A tyrosine on a helix of the target, the TIR-like domain of the bacterial Thoeris protein ThsB, lies at the centre of the site considered here. A 77-residue minibinder meets it with its third and fourth helices. All structures and binding changes come from computational modelling of the interface, and none is measured.

Target sequence: MAKPKIFVSFDFENDRSYKYTLNMWNANSNFEFTCNDKSPSEIQSWNIPTVKAVLSRKINEATHIVVIVGKEANKLHKDRMLIGYRNWQNFEVAKAKELGKHIIAVQLNSLYEYPEELKNCGAKRVYSFNHDDIVSAIRGW

Starting binder: GESEAEYAIERFSPYLSGELRENFEKMMRGGLTDAEPFIRIPFAVFGRIKDPEDADEFERVMDSAQERFLRRLRRAQ

That tyrosine is Tyr20, flanked on the target by the basic Arg16 and Lys19 and the nonpolar Met24. Each step edits the best binder so far, called the parent sequence.

## Step 1: Along helix 3

In the p.Phe38Tyr, p.Pro42Ser and p.Phe46Asn variant, the binder's predicted hold on the target is far weaker. The original residues cover target Met24, Ser17, Tyr20 and Arg16. Every replacement is more polar, which may spoil this packing, but the model cannot place the variant reliably.

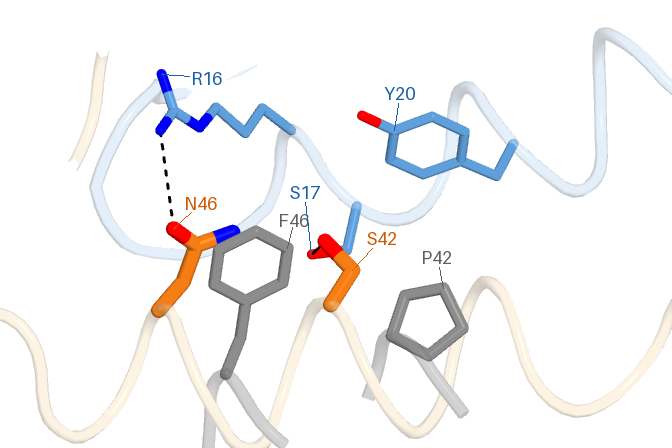
Binder edits p.Pro42Ser and p.Phe46Asn near target Arg16, Ser17 and Tyr20, with old side chains gray, new ones orange and target residues blue. Dashes in these pictures mark polar contacts in a single prediction; some don't hold up in repeat predictions, and the text doesn't count them.

## Step 2: Positions 43, 59 and 70

The p.Phe43Trp, p.Glu59Tyr and p.Leu70Met variant is predicted to bind less tightly than the parent sequence. Binder Phe43 rests on target Ser17 and Tyr18, and Leu70 on target Met24. Tyrosine cannot reproduce the salt bridges from binder Glu59 to target Arg16 and Lys19, a plausible cost, although the new pose is uncertain.

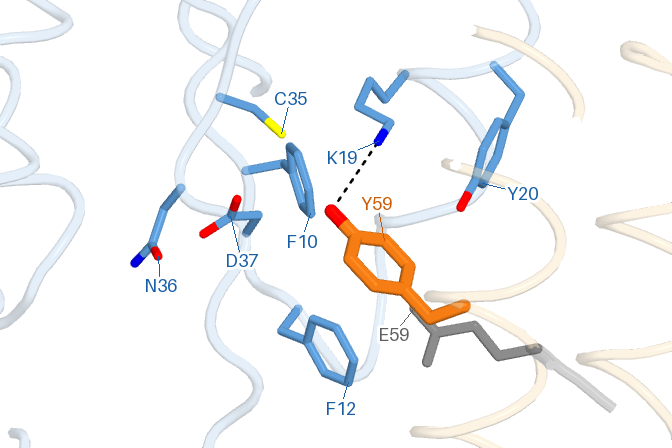
Edit p.Glu59Tyr near target Phe12, Lys19 and Tyr20.

## Step 3: Positions 35, 56 and 62

With p.Ala35Ile, p.Asp56Asn and p.Met62Pro, modelled binding is much worse. Binder Ala35 only grazes target Met24. The other edits remove a charge paired with target Arg16 and put proline into helix 4, where methionine lay against target Tyr20. Either could be damaging, but no dependable pose emerges.

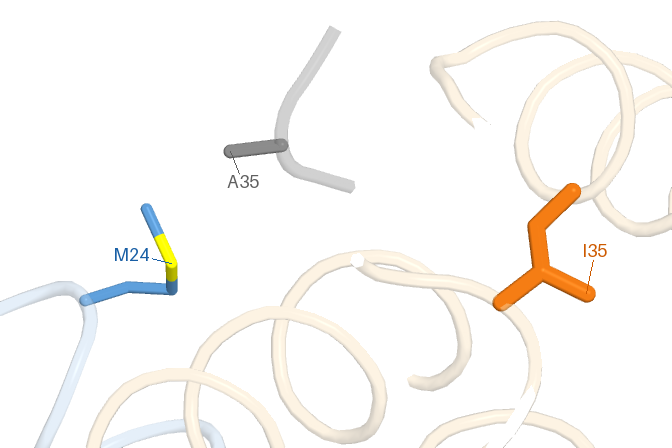
Edit p.Ala35Ile near target Met24, overlaid on the parent's pose.

## Step 4: Positions 3, 23 and 59

For the p.Ser3Pro, p.Asn23Asp and p.Glu59Asp variant, predicted affinity is higher, and it becomes the parent sequence. Binder positions 3 and 23 make no steady target contact. The shorter Asp59 leaves target Phe12, keeps the salt bridges to Arg16 and Lys19, and adds a hydrogen bond to Tyr20. That bond may explain the gain, though the edit is not isolated.

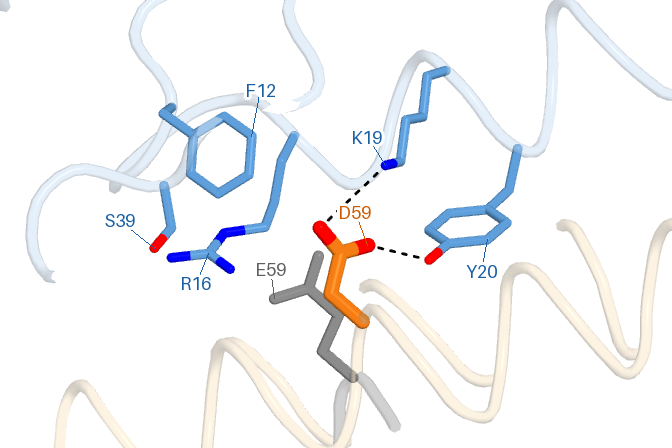
Edit p.Glu59Asp near target Phe12, Arg16, Lys19 and Tyr20.

## Step 5: Positions 39, 42 and 69

The affinity computed for p.Ile39Leu, p.Pro42Trp and p.Phe69Val marks a steep decline. In the parent sequence, binder Ile39 meets target Thr21 and Phe69 covers target Met24. Tryptophan may be too large for proline's place against target Ser17 and Tyr20, but there is no trustworthy pose to confirm this.

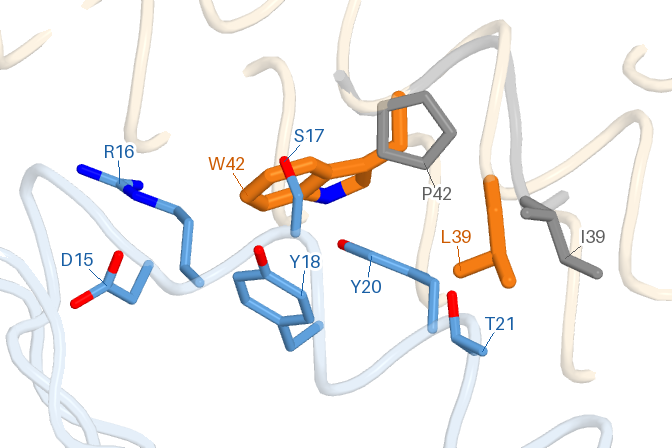
Edits p.Pro42Trp and p.Ile39Leu near target Ser17, Tyr20 and Thr21, overlaid on the parent's pose.

## Step 6: Positions 43, 59 and 62

Following p.Phe43Tyr, p.Asp59Arg and p.Met62Ile, the binder is expected to bind far less tightly. Its placement is unresolved. Arginine would bring positive charge towards target Arg16 and Lys19, suggesting repulsion, while the other edits alter side chains that lie on target Tyr18 and Tyr20.

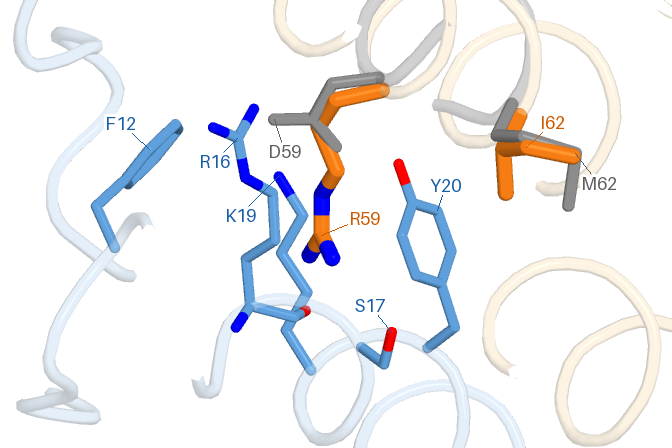
Edits p.Asp59Arg and p.Met62Ile near target Arg16, Lys19 and Tyr20, overlaid on the parent's pose.

## Step 7: Along helix 4

In the p.Asp56Lys, p.Asp59Thr and p.Leu70Asn variant, the predicted hold is much weaker. Both acidic partners of target Arg16 disappear, and a nonpolar neighbour of target Met24 turns polar. Lost charge pairing is a likely contributor, although the model settles on no pose.

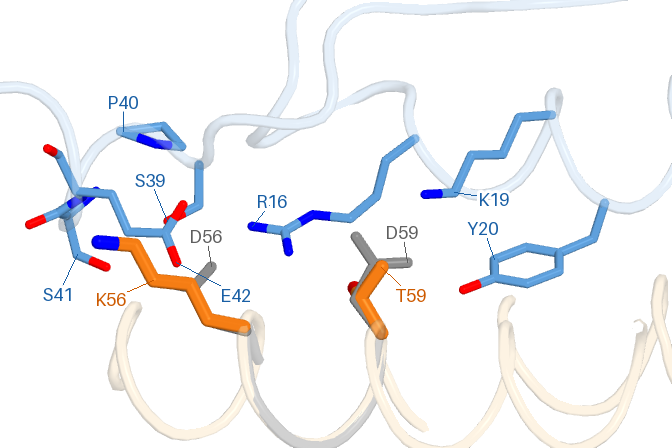
Edits p.Asp59Thr and p.Asp56Lys near target Arg16, Lys19 and Ser41, overlaid on the parent's pose.

## Step 8: Positions 43, 46 and 59

The p.Phe43Arg, p.Phe46Leu and p.Asp59Ala variant is predicted to bind less tightly. Binder Leu46 preserves the packing on target Arg16 and Ser17, but Arg43 keeps Tyr18 while losing Ser17. Binder Ala59 forms no salt bridges, retaining only the backbone hydrogen bond to target Tyr20, and Pro42 loses its bond to target Ser17. The cost may be shared.

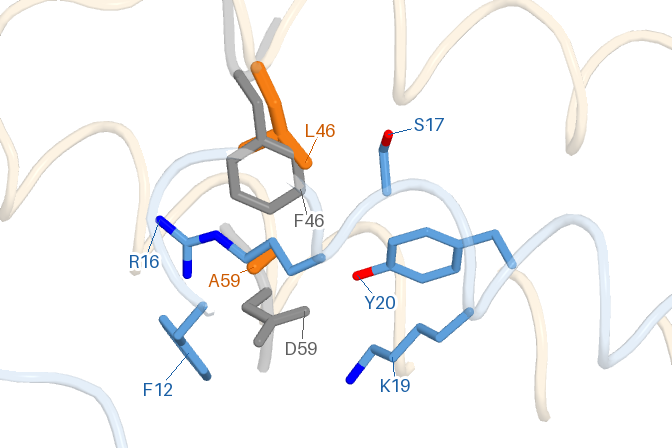
Edits p.Asp59Ala and p.Phe46Leu near target Arg16, Ser17, Lys19 and Tyr20.

## Step 9: Positions 42, 50 and 55

With p.Pro42Val, p.Lys50Arg and p.Ala55Lys, modelled binding is much better, and the variant becomes the parent sequence. Binder Arg50 has no steady target contact, and Lys55, like alanine, only brushes target Arg16. Val42 keeps proline's contacts with target Ser17 and Tyr20, but its surroundings change: binder Phe38 and Phe46 now reach target Tyr20, and Phe43 reaches target Phe129.

Valine restores a backbone amide hydrogen and may let helix 3 seat better. The gain comes despite losing the salt bridges to target Lys19 and the packing of binder Gln66 on target Asn23.

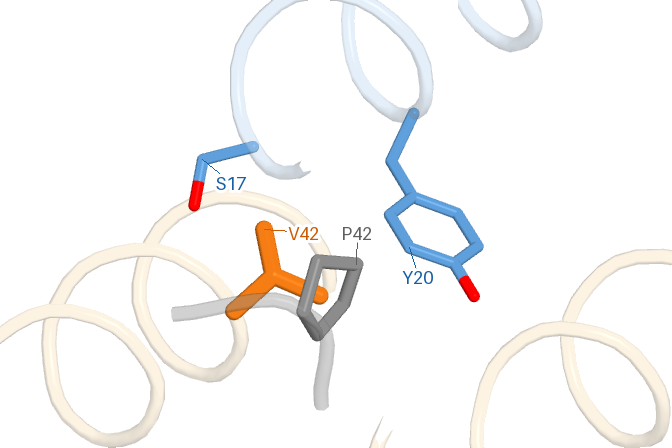
Edit p.Pro42Val near target Ser17 and Tyr20.

## Step 10: Positions 35, 42 and 63

For the p.Ala35Asn, p.Val42Leu and p.Asp63Ser variant, predicted affinity is lower. Each position keeps its target partners: Met24, Ser17 with Tyr20, and Tyr20, respectively. However, binder Phe38 loses target Tyr20, perhaps because the longer leucine holds it away.

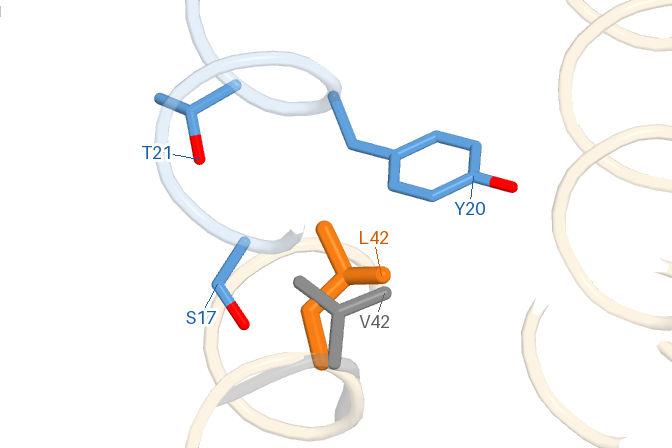
Edit p.Val42Leu near target Ser17, Tyr20 and Thr21.

## Step 11: Positions 55, 56 and 66

The affinity computed for p.Lys55Trp, p.Asp56Tyr and p.Gln66Trp falls sharply. Binder Gln66 normally hydrogen-bonds to target Asn23 and the Tyr20 backbone, an arrangement a bulky indole is unlikely to reproduce. The salt bridge from binder Asp56 to target Arg16 is also forfeited. The resulting geometry remains uncertain.

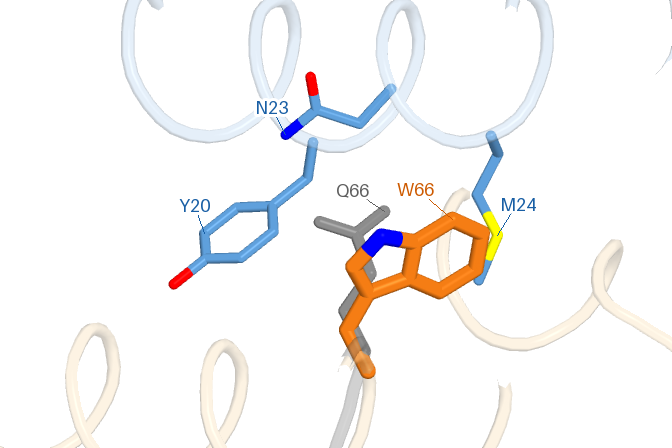
Edit p.Gln66Trp near target Tyr20, Asn23 and Met24, overlaid on the parent's pose.

## Step 12: Positions 38, 42 and 77

Following p.Phe38Trp, p.Val42Thr and p.Gln77Phe, the binder is expected to bind far less tightly, and no reliable pose is found. Threonine adds a hydroxyl where valine meets target Tyr20, and tryptophan may crowd target Tyr20 and Met24. The binder's terminal Gln77 has only marginal contact with target Ala27 and Asn28.

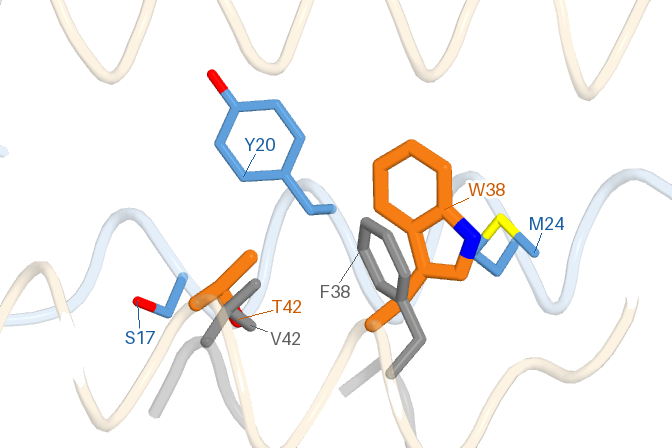
Edits p.Val42Thr and p.Phe38Trp near target Ser17, Tyr20 and Met24.

## Step 13: Positions 55, 59 and 69

In the p.Lys55Glu, p.Asp59Glu and p.Phe69Leu variant, the predicted hold is far weaker. Binder Glu55 gains a salt bridge to target Arg16, Glu59 regains target Lys19 and Phe12, and Leu69 stays on target Met24. Yet aspartate's extra hydrogen bond to target Tyr20 is lost, as are helix 3 contacts with target Thr21 and Phe129 and the Val42 bond to target Ser17. Added salt bridges apparently cannot compensate.

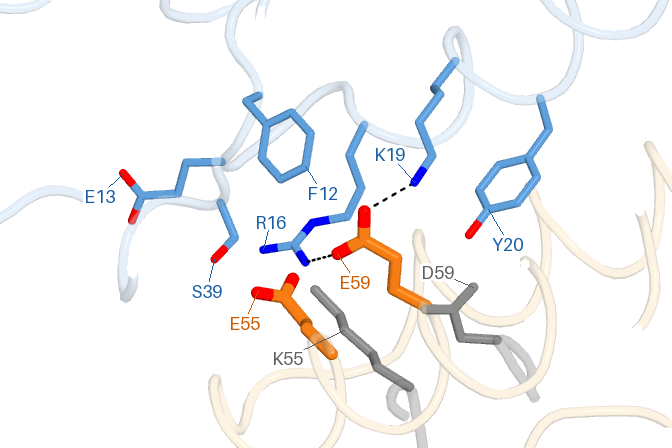
Edits p.Asp59Glu and p.Lys55Glu near target Phe12, Arg16, Lys19 and Tyr20.

## Step 14: Positions 38, 39 and 46

The p.Phe38Leu, p.Ile39Phe and p.Phe46Gly variant is predicted to bind much less tightly. It removes both binder rings flanking target Tyr20 and enlarges the side chain facing target Thr21. Glycine may also loosen helix 3, though without a secure pose these explanations are tentative.

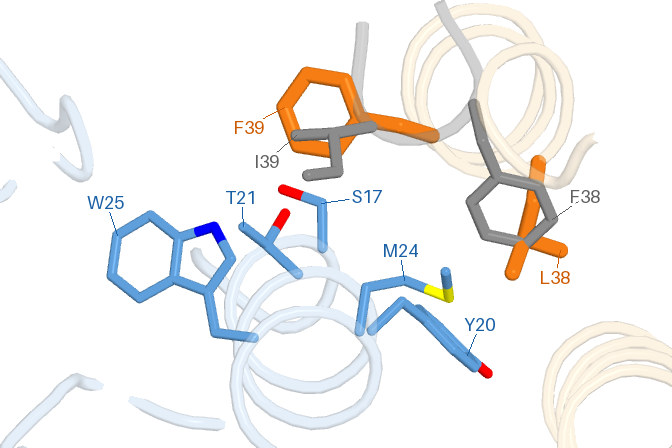
Edits p.Ile39Phe and p.Phe38Leu near target Tyr20, Thr21 and Met24.

## Step 15: Positions 1, 42 and 64

With p.Gly1Ser, p.Val42Pro and p.Ser64Lys, modelled binding is much worse. Binder positions 1 and 64 have no steady target contact. As proline returns, so do the salt bridges to target Lys19, while binder Phe38 leaves target Tyr20 and Phe43 leaves target Phe129. This near reversal of step 9 points to valine as the source of that gain, although neither step changes it alone.

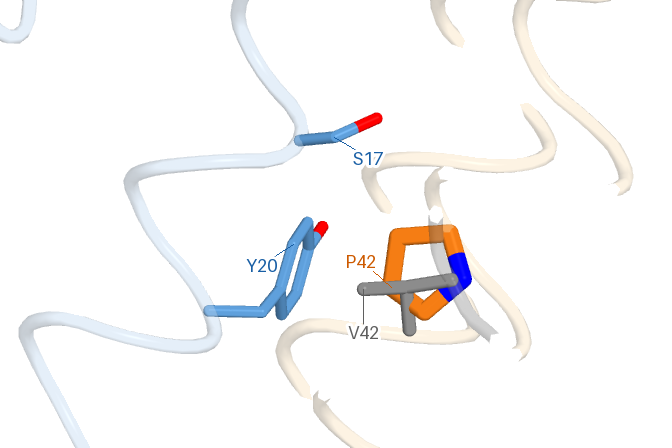
Edit p.Val42Pro near target Ser17 and Tyr20.

## Step 16: Positions 43, 70 and 73

For the p.Phe43Arg, p.Leu70Met and p.Leu73Tyr variant, predicted affinity is far lower. Binder Met70 now packs against target Met24 and Ala27, and Tyr73 against target Ala27. However, Arg43 keeps only target Tyr18, losing Ser17 and Phe129, and binder Val42 loses its bond to target Ser17. The resemblance to step 8 suggests that arginine fits this aromatic corner poorly.

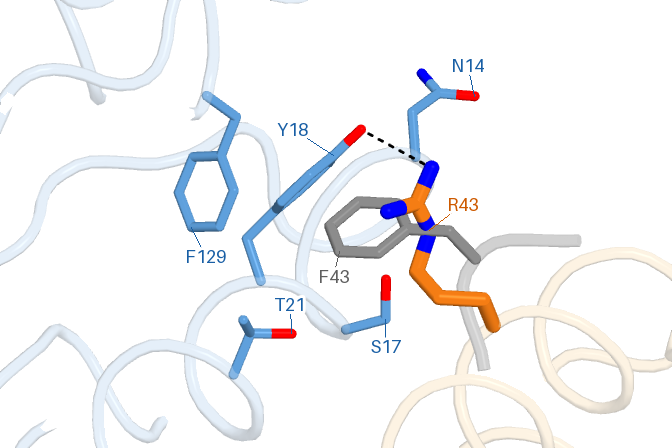
Edit p.Phe43Arg near target Ser17, Tyr18 and Phe129.

## Step 17: Positions 43, 56 and 66

The affinity computed for p.Phe43Lys, p.Asp56Glu and p.Gln66Trp shows a large decline. The edits remove the ring against target Tyr18 and Phe129, lengthen an acid paired with target Arg16, and again replace the glutamine bonded to target Asn23. The pose is too uncertain to apportion the loss.

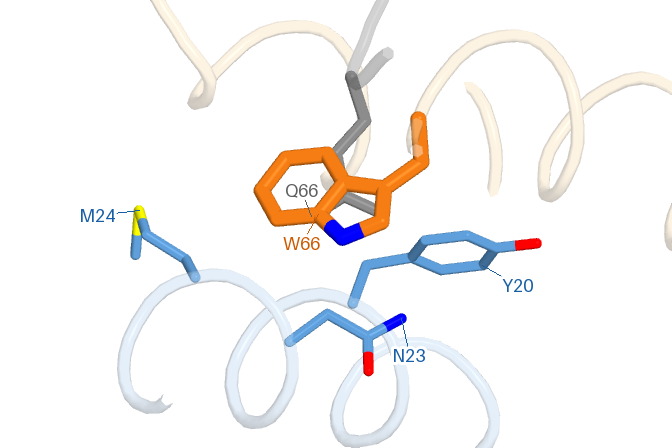
Edit p.Gln66Trp near target Tyr20, Asn23 and Met24.

## The resulting design

The best design is that of step 9, carrying p.Ser3Pro, p.Asn23Asp, p.Pro42Val, p.Lys50Arg, p.Ala55Lys and p.Glu59Asp. Its interface is confidently modelled, and its predicted binding far exceeds that of the starting binder.

Final binder: GEPEAEYAIERFSPYLSGELREDFEKMMRGGLTDAEPFIRIVFAVFGRIRDPEDKDEFDRVMDSAQERFLRRLRRAQ

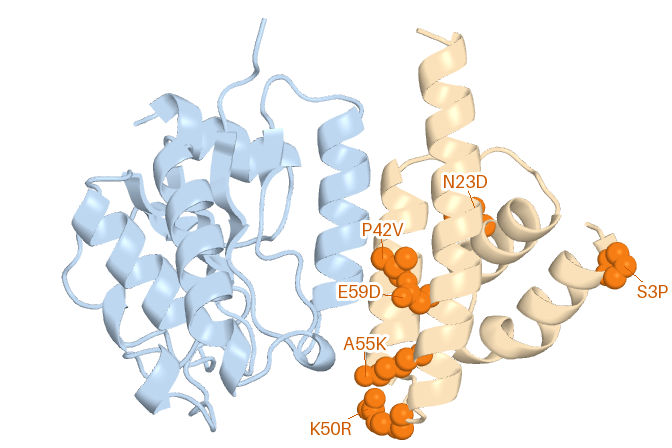
The final complex, with the target pale blue, the binder pale orange and side chains that differ from the start as orange spheres.

The predictions favor a binder that encloses target Tyr20. On helix 3, this means a compact, nonpolar valine at 42 between Phe38 and Phe46, with Ile39 on target Thr21 and Phe43 against target Tyr18 and Phe129. On helix 4, they favor short acids at 56 and 59 for target Arg16, Met62 and Asp63 against target Tyr20, and Gln66 for hydrogen bonds to target Asn23 and the Tyr20 backbone. Binder Ala35, Phe38 and Phe69 give target Met24 nonpolar cover.

Since edits always come in groups, individual preferences remain inferences. The predictions disfavor proline, polar or larger residues at binder position 42, positive charge at 43, 56 or 59, tryptophan at 66, and salt bridges to target Lys19 gained at the expense of helix 3 packing.